# Changing an antibody's interface with a DUF4258 protein

The target was a bacterial DUF4258 domain-containing protein: MQKPVKPAAAAVRPAKTDKPPQPWKPADATDRIRKMARGDFDLLSGLHWEEQLEARNLIVGDLLYLLKNGFVYEPGVKSTRPHLYKYEMEYTTPNSHGRTVRVVLIPCASANTIKIVTIMWRDEAVISGSRR

The starting antibody Fv, numbered sequentially along its heavy (H:) and light (L:) chains, was: VH: EVQLQESGPSLVKPSQTLSLTCSVTGDSITSGYWSWIRKFPGNKLEYMGYISYDGDTYYHPSLKSRISITRDTSKNQHYLQLSSVTTEDTATYYCANWPAGYWGEGTLVTVSA VL: DIVLTQSPATLSVTPGDSVSLSCRASQSIYFWVHWYQQKSHESPRLLIKYLIQLKSGIPSRFSGSGSGTDFTLSINSVETEDFGMYFCQQTKSFPFTFGGGTKLEIK

Here is the predicted structure of the unmutated complex.
């Protein structure tokens, strides 16, 4: 039986390295992710981050706005996907009411995809390992 | 600019195998996803399946026993094979890609005795 | 399978009218809805992906809205080139499915 998989169009594993090779420095990552988000990129689906949006009273427009206008401040870290890195991108969005949204994402420029790992408030408190 | 073009026979007899080719120009089929979609009489669209950039395939469960999607990366082509066709397989067949969302021109395939 | 129901089946309008085409999902698809246009004797083309994102080159008179199970494609001030078929598609769950289409025709 064929596995059910959403067409994460261009949810492609690059054959060797990304173009240019990752990791990207934060300023480069900012510019590249914004450029991808303004073009014909593919946003990879998942169950957890859709719910994370809704739980915070955010809509997909907030995510798309952040990808187009946000900033990466920290160096990328290795992901479980070969040659790809995770970045934290942050900004305020139309429905965040001045609160900064943080998105953990894995871009792949050669495949023109962005996988969303986590959507959270930047100021989300961690008390006894719990999450708000 | 990505262009896709379907080719293959327009008439197939019941119980035979339908074989179509999608020729792609303007992008490599080793990037993205390459799909087959068919439109039945009455404007019903069915997503048949796709082959990914790395060669993995995913098929509509109702077609799983009869469908094969393959590729030849050196020719930048991907292929549809649908075995044991019946008149219910009569449709216009499209190949398409994602994320850019381009579709081929479509080819009408009629299954009749 | 997630069923998408489009209504109305046919919508007859005069150029300059503003219209809304409905797509309803049998279960929540969040924002994983896309809209396509197919004119007579042409291939489908992507208009909007991810509920609200206009594809490059698509006029701003097209917009998408909705949430959960109820989605709308809006065309502000219909132009003569807009007549044709419109399909919604969901990519929340495989198998991906399309709505039955709405035909937009000249009154």
């Amino acid at each position: 039986m064929q596995k059910p998989v959403k067409p994460a169009a261009a949810a492609v594993r690059p054959a060797k390295t990304d173009k240019p090779p990752q990791p990207w420095k934060p300023a480069d990552a900012t510019d590249r992710i914004r450029k991808m988000a303004r073009g014909d990129f593919d946003l990879l689906s998942g169950l957890h981050w859709e719910e994370q949006l809704e739980a915070r009273n955010l809509i997909v427009g907030d995510l798309l706005y952040l990808l187009k206008n946000g900033f990466v401040y920290e160096p990328g870290v290795k992901s479980t996907r070969p040659h790809l890195y995770k970045y934290e991108m942050e900004y305020t969005t139309p429905n965040s009411h001045g609160r900064t949204v943080r998105v953990v994402l894995i871009p792949c420029a050669s495949a023109n995809t962005i996988k969303i790992v986590t959507i959270m408030w930047r100021d989300e408190a961690v008390i006894s390992g719990s999450r708000r | 600019e990505v262009q896709l073009q379907e080719s293959g026979p327009s008439l197939v007899k019941p119980s035979q195998t339908l074989s179509l080719t999608c020729s792609v120009t303007g992008d490599s089929i080793t990037s993205g996803y390459w799909s087959w979609i068919r439109k039945f009489p009455g404007n019903k669209l069915e997503y048949m399946g796709y082959i990914s950039y790395d060669g993995d395939t995913y098929y509509h469960p109702s077609l799983k026993s009869r469908i094969s999607i393959t590729r030849d990366t050196s020719k930048n082509q991907h292929y549809l094979q649908l075995s044991s066709v019946t008149t219910e397989d009569t449709a216009t067949y499209y190949c398409a890609n994602w994320p850019a969302g381009y579709w081929g021109e479509g080819t009408l395939v009629t299954v009749s005795a | 399978d997630i069923v998408l129901t489009q209504s109305p089946a046919t919508l007859s309008v005069t150029p300059g009218d503003s219209v809304s085409l409905s797509c309803r999902a049998s279960q929540s698809i969040y924002f994983w809805v896309h809209w396509y246009q197919q004119k007579s004797h042409e291939s489908p083309r992507l208009l909007i992906k991810y509920l609200i994102q206009l594809k490059s080159g698509i006029p701003s008179r097209f917009s998408g809205s909705g949430s959960g199970t109820d989605f709308t494609l809006s065309i502000n001030s219909v132009e003569t080139e807009d007549f044709g078929m419109y399909f919604c598609q969901q990519t929340k769950s495989f198998p991906f499915t399309f709505g039955g289409g709405t035909k937009l025709e000249i009154k």

All structures and binding effects described here were predicted by computation, and none was measured in an experiment.

## The light-chain loops and the target's helices

The first mutant, H:T57P + L:F31N + L:F94S, was predicted to bind more weakly than the starting design, which remained the baseline. L:F31 had rested against target W49, E50, L53 and V60, a largely hydrophobic patch poorly suited to a small, polar asparagine. The other two positions had no stable contact, so losing this ring was the likeliest cause, although the mutant could not be placed reliably on the target.

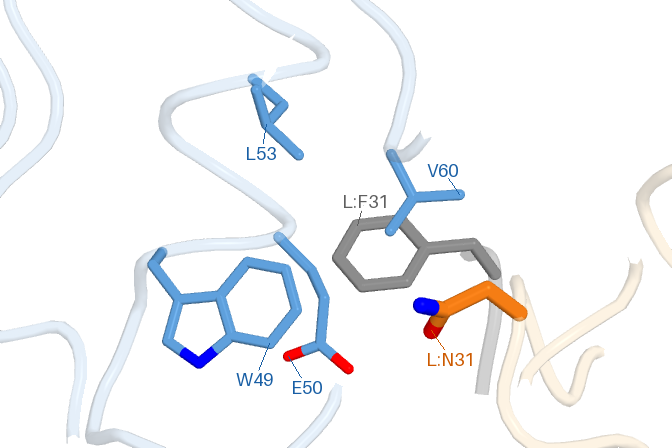
L:F31N, with the old side chain in gray, the new one in orange and target W49, E50, L53 and V60 in blue. Only one of the repeated predictions is pictured each time, with dashes for its possible hydrogen bonds; the text goes by what most predictions agree on, which may be fewer bonds.

## CDR-H3 and the target's aspartates

With H:W98R + H:A100S, the antibody was predicted to bind much more tightly, and this became the baseline. H:W98 had donated a hydrogen bond to target D42, whereas arginine met the same carboxylate with a salt bridge. H:A100S merely exchanged a glancing contact with target D40 for one with D42. The pose shifted, and H:P99 lost its contact with D42. Pairing opposite charges plausibly drove the gain, but neither change was tested alone.

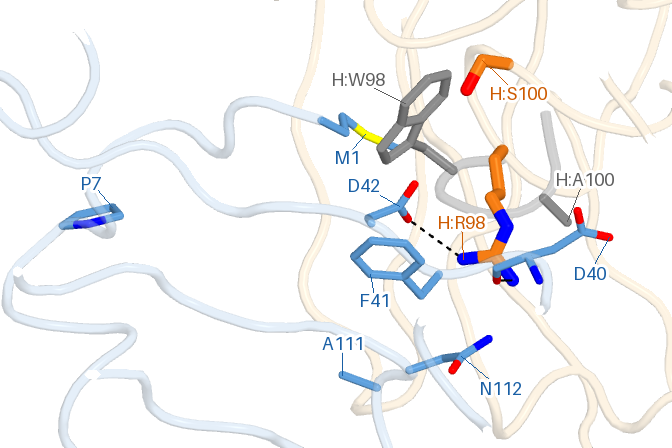
H:W98R + H:A100S beside target residues including D40, F41 and D42.

## CDR-L2 and the backbone of target L43

L:Y50L + L:K92L was predicted to bind far more weakly than the baseline. L:Y50 had both leaned on target L43 and hydrogen-bonded to its backbone. Leucine preserved the nonpolar contact but had no hydroxyl for the bond. In the shifted pose, L:L92 gained a hydrogen bond from its backbone to target S45, which apparently did not compensate.

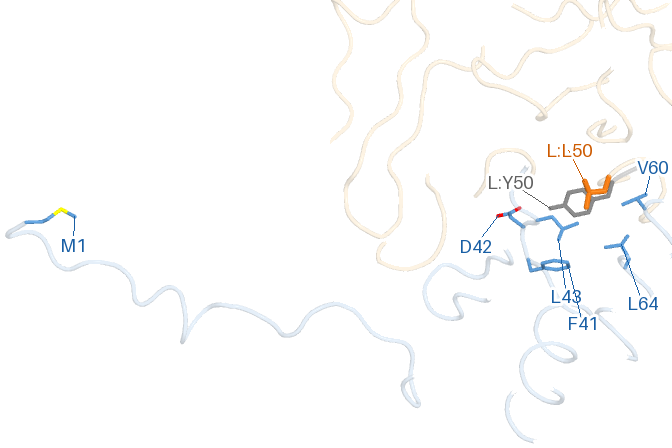
L:Y50L near target F41, D42, L43, V60 and L64.

Much weaker binding was also predicted for H:S31G + L:Y50H. H:S31 had only grazed target S110, so suspicion fell mainly on the tyrosine. Histidine can form hydrogen bonds, but it is shorter and might not have reached the backbone of target L43. No dependable structure was available to check this.

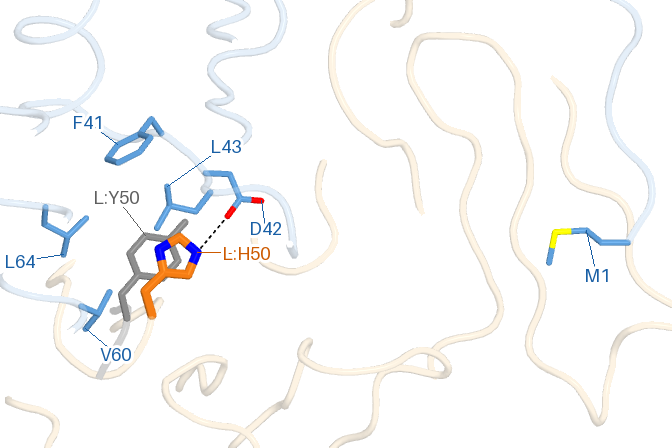
L:Y50H with target L43 and nearby F41, D42, V60 and L64.

The mutant L:Y50R + L:S93D was predicted to bind much more weakly, and its position on the target was uncertain. L:S93 had no lasting contact to lose. Arginine had ample reach, but a flexible, charged chain was probably a poor substitute for a flat ring against the hydrophobic target L43.

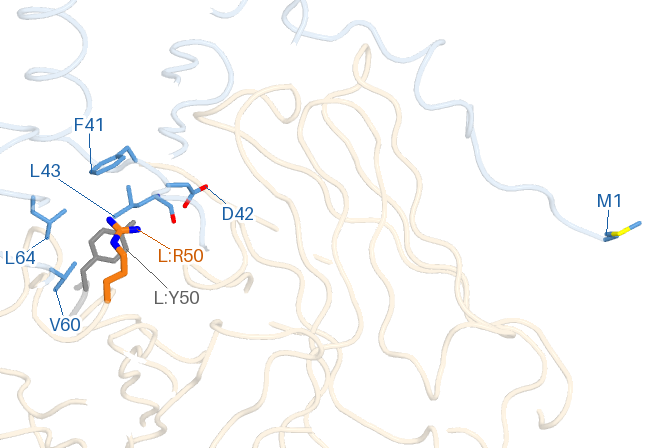
L:Y50R shown with target F41, D42, L43 and L64.

Combining L:K49R + L:Y50G gave far weaker predicted binding. The framework residue L:K49 had lightly brushed target D40 and F41, and arginine conserved its charge. Glycine, however, removed the entire side chain that had held target L43 and may also have loosened the loop. That seemed the larger disturbance, though the modelled complex was too uncertain to confirm it.

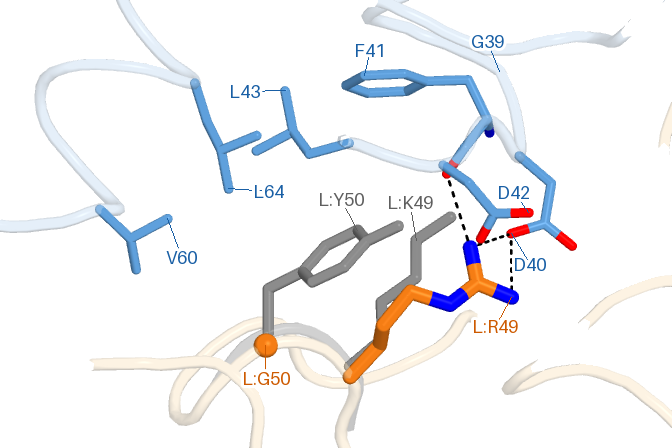
L:K49R + L:Y50G alongside the target stretch from G39 to L43.

## The heavy-chain loops and the edges of the site

H:Y50W + H:R98L + L:Y50A was predicted to bind much more weakly and yielded no trustworthy pose. Leucine could not reproduce the salt bridge from H:R98 to target D42, nor alanine the hydrogen bond from L:Y50 to target L43. The other tyrosine, H:Y50, had only skimmed target M1, Q2 and K3. Either lost polar interaction could have mattered, and their effects could not be separated.

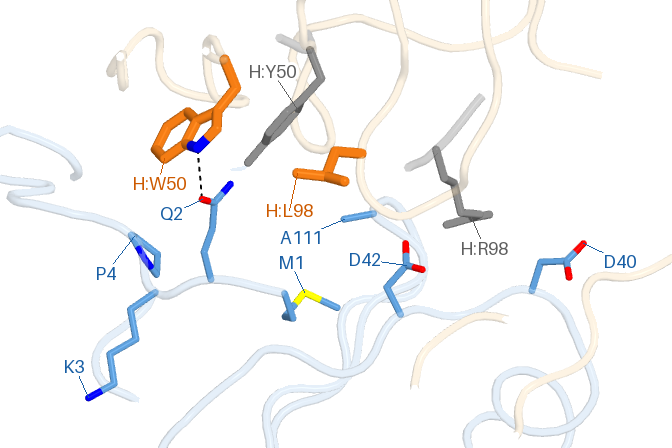
H:R98L + H:Y50W with target D40, D42, A111 and the segment from M1 to P4.

For H:Y50D + L:K92Q + L:F94R, predicted binding was about the same, so the baseline was kept. Neither H:D50 nor L:R94 held a stable contact, and L:Q92 only brushed target L47 and E50. The pose moved, bringing H:P99 against target F41 and D42, and H:S100 against D40. These substantial changes in charge were probably tolerated because the original side chains had contributed little.

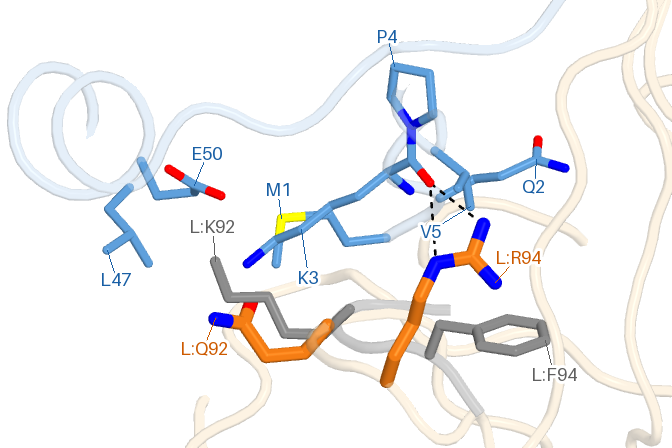
L:K92Q + L:F94R with target L47, E50 and the segment from M1 to V5.

The combination H:Y50E + H:Y53N + L:Y30D was predicted to bind far more weakly. In the baseline, H:Y53 lay against target A111, and L:Y30 against target E50 and E54. Both rings were lost, and L:D30 would have put a negative charge beside two glutamates. Since an acid had been tolerated in place of H:Y50, the other two changes were the stronger suspects, but there was no reliable pose to distinguish them.

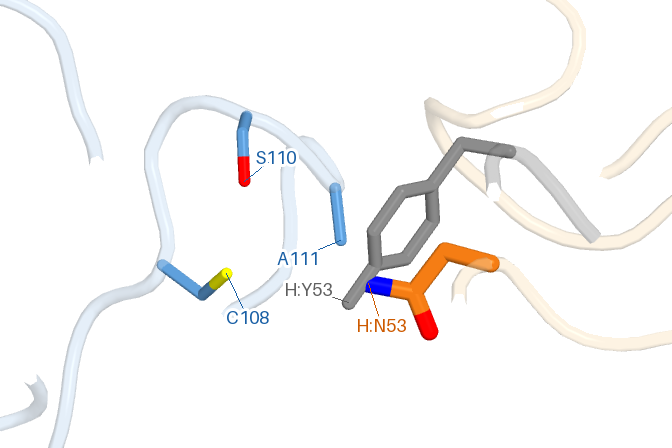
H:Y53N next to target C108, S110 and A111.

## Around target F41 and N112

H:P99S + L:I52V was predicted to bind more tightly and was carried forward as the baseline. H:P99 had lacked a steady contact, while serine settled against target F41 and hydrogen-bonded to N112. Replacing proline supplies a hydroxyl and frees the backbone, either of which could have helped. The shorter L:V52 kept only a faint contact with target V60. As the pose adjusted, H:G32 formed a backbone-to-backbone hydrogen bond with target S110, H:Y33 met A111, and H:D54 formed a salt bridge with K16.

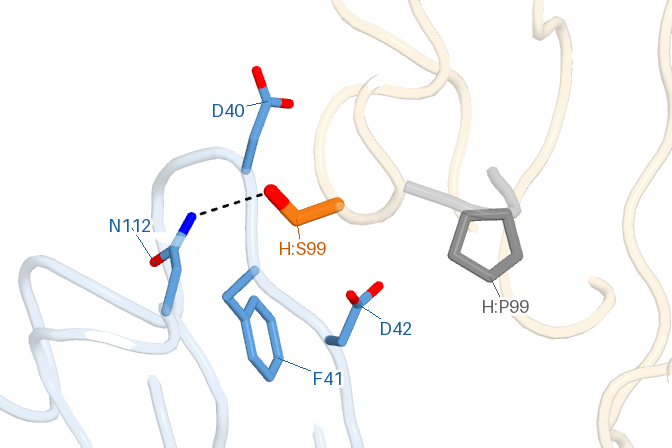
H:P99S near target D40, F41, D42 and N112, with the old binder superimposed on the new pose.

Against this baseline, H:R98H + L:Y30N + L:Y50E was predicted to bind much more weakly, with no credible placement on the target. Mostly neutral histidine was unlikely to sustain the salt bridge to target D42. L:Y30 had covered target E50, E51 and E54 and hydrogen-bonded to E51, a span difficult for asparagine to match. L:Y50E removed the ring from target D42 and L43 and risked repelling D42.

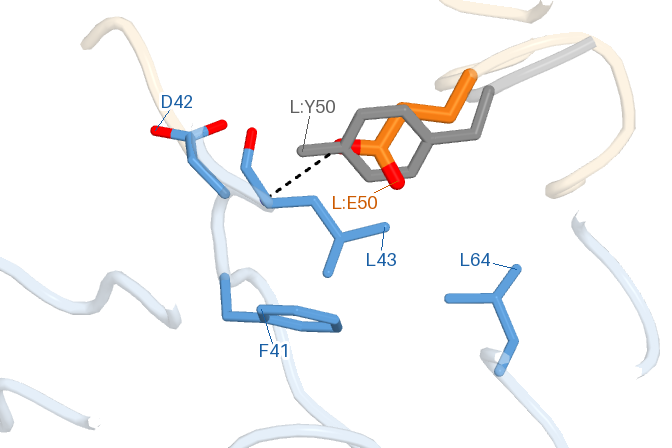
L:Y50E among target F41, D42, L43 and L64.

Weaker binding was predicted for H:Y33F + H:S99L. Phenylalanine retained the contact with target T113 but lost A111. Leucine gave up both the F41 contact and the N112 hydrogen bond, suggesting that this site suited a small polar residue. Elsewhere, new contacts appeared, including a hydrogen bond from H:Y53 to target R81, but the salt bridges from H:D54 to target K16 and from L:K49 to D42 disappeared.

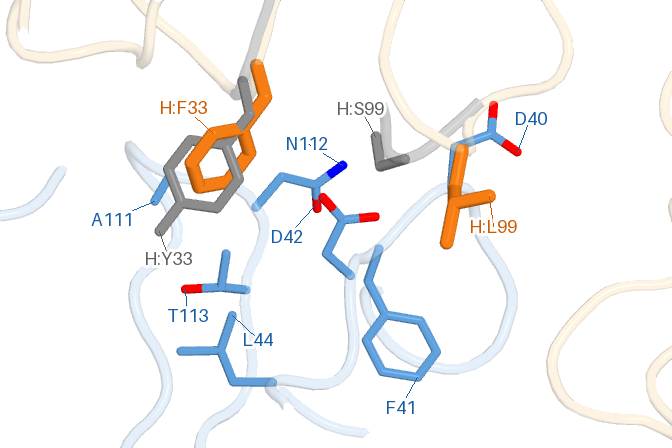
H:Y33F + H:S99L with target F41, D42, A111, N112 and T113.

## The light chain near target K68 and S45

The mutant L:Q53E + L:K92R + L:F96Y was predicted to bind more tightly and became the baseline. Glutamate preserved glutamine's contact with target L64 and added a salt bridge to K68, introducing charge with little change in shape. L:R92 kept the lysine's backbone hydrogen bond to target S45 and its salt bridge to E50, while the backbone of L:T91 gained a bond to S45. L:Y96, like the phenylalanine before it, made no stable contact. The new charge pair was a plausible explanation, although it was not isolated.

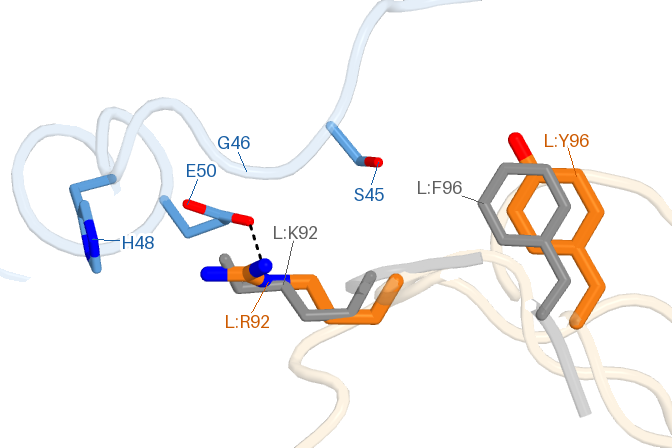
L:K92R + L:F96Y with target S45, G46, H48 and E50.

## CDR-H1, CDR-L1 and their neighbors

H:T30V + H:G32L + L:V52T was predicted to bind far more weakly. H:V30 and L:T52 remained marginal contacts, but H:L32 lost glycine's backbone hydrogen bond to target S110. The pose shifted, separating H:S99 from target F41 and N112, and H:S100 from D40. Leucine's bulk may have prevented the backbones from approaching closely. New contacts, including a salt bridge from L:K49 to target D40, did not appear to offset these losses.

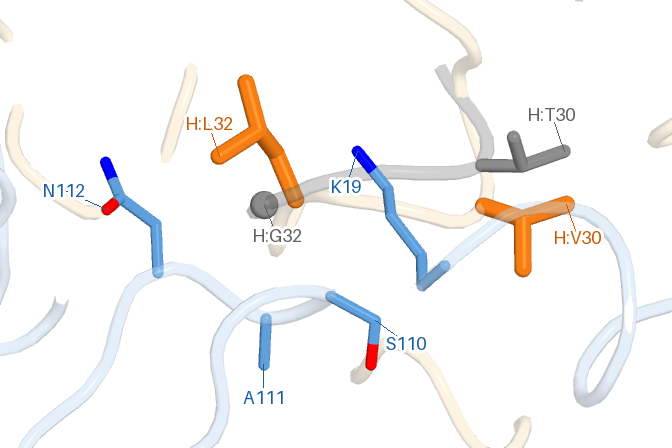
H:G32L + H:T30V near target K19, S110, A111 and N112.

With L:Y30W + L:K55L, the antibody was predicted to bind more weakly. In an altered pose, tryptophan still lay across target E50, E51 and E54 but lacked tyrosine's hydrogen bond to E51. Leucine abolished the salt bridge from L:K55 to target D40 and made no lasting contact in its place. Each change thus removed a polar interaction with an acidic residue, and either could have been responsible.

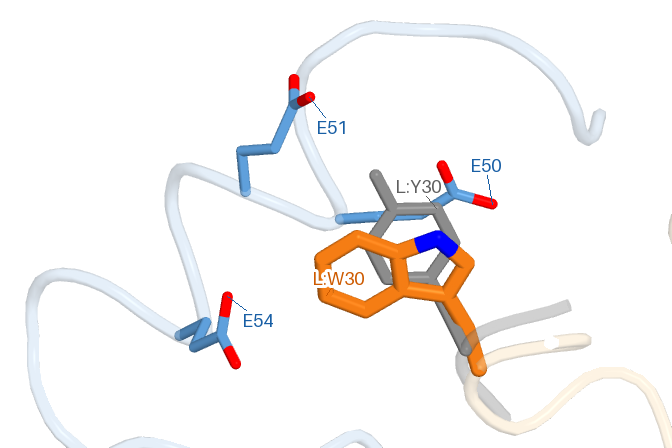
L:Y30W against target E50, E51 and E54.

The prediction for H:Y53A + L:W32Y was weaker binding. Alanine kept contact with target A111 but no longer reached S110. L:Y32 preserved most of tryptophan's interactions, including the hydrogen bond to target E50, and added one to the L44 backbone, yet it lost L43. As the pose moved, L:R92 bonded to the target G46 backbone, while L:Y50 left L64 and L:T91 lost its bond to S45. The broader coverage of the original rings may have been worth more than the new bonds.

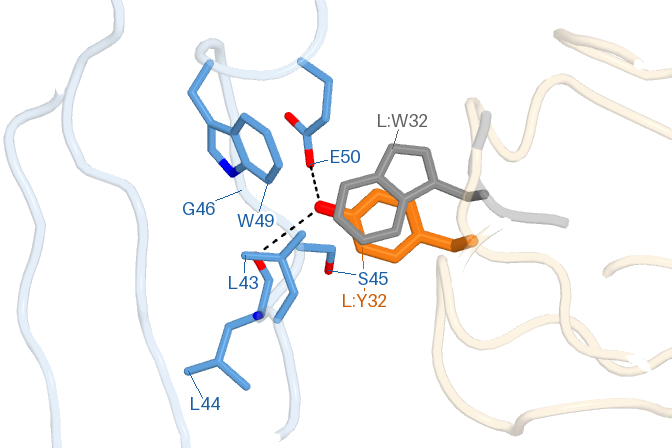
L:W32Y with target L43, L44, S45, G46, W49 and E50.

H:Y33T + H:S99V was predicted to bind much more weakly. Threonine lost the ring's contacts with both target A111 and T113, and valine, lacking a hydroxyl, only grazed D42 instead of engaging F41 and N112. The accompanying shift also broke the contacts of L:Y50 with target L64 and L:T91 with S45. The drop exceeded that of H:Y33F + H:S99L, perhaps because no aromatic ring remained to cover T113.

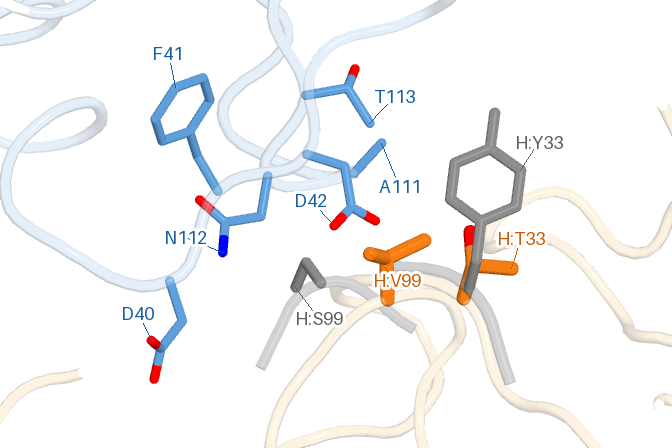
H:S99V + H:Y33T beside target F41, D42, A111, N112 and T113.

## The interface as a whole

The best design carried H:W98R + H:P99S + H:A100S + L:I52V + L:Q53E + L:K92R + L:F96Y. It was predicted to bind much more tightly than the starting antibody, and its interface was modelled with confidence.

Its sequence was: VH: EVQLQESGPSLVKPSQTLSLTCSVTGDSITSGYWSWIRKFPGNKLEYMGYISYDGDTYYHPSLKSRISITRDTSKNQHYLQLSSVTTEDTATYYCANRSSGYWGEGTLVTVSA VL: DIVLTQSPATLSVTPGDSVSLSCRASQSIYFWVHWYQQKSHESPRLLIKYLVELKSGIPSRFSGSGSGTDFTLSINSVETEDFGMYFCQQTRSFPYTFGGGTKLEIK

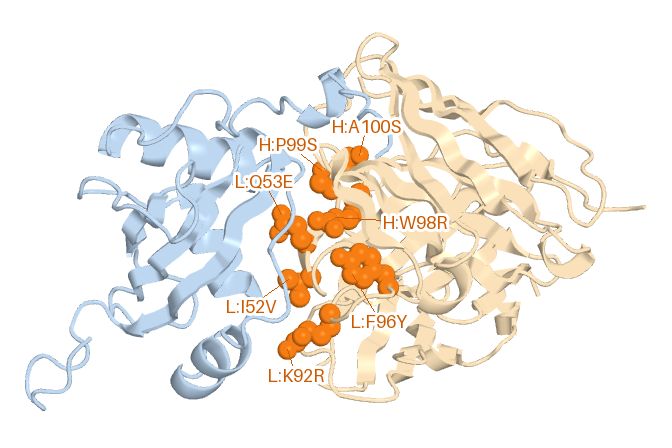
The final complex, with the target in pale blue, the binder in pale orange and side chains that differ from the start as orange spheres.

The predictions favored a binder that answered the target's charges. H:R98 and L:K49 paired with target D42, L:K55 with D40, and L:R92 with E50, while the acidic L:E53 and H:D56 paired with target K68 and R13, respectively.

They also favored aromatic coverage. L:Y30, L:F31 and L:W32 spread over the target helix around W49 and E50, L:Y50 held target L43 through both packing and a hydrogen bond, and H:Y33 and H:Y53 covered target S110, A111 and T113. Where the heavy chain approached closely, small residues were preferred: H:G32 beside the target S110 backbone and the polar H:S99 beside F41 and N112.

The changes to avoid, as far as these combined mutants could show, were added bulk at H:G32, hydrophobic replacements for H:S99, loss of the positive charges facing target D40 and D42, and smaller or acidic substitutes for the contacting rings. The most consistent warning concerned L:Y50, since every mutant that replaced this tyrosine was predicted to bind much more weakly.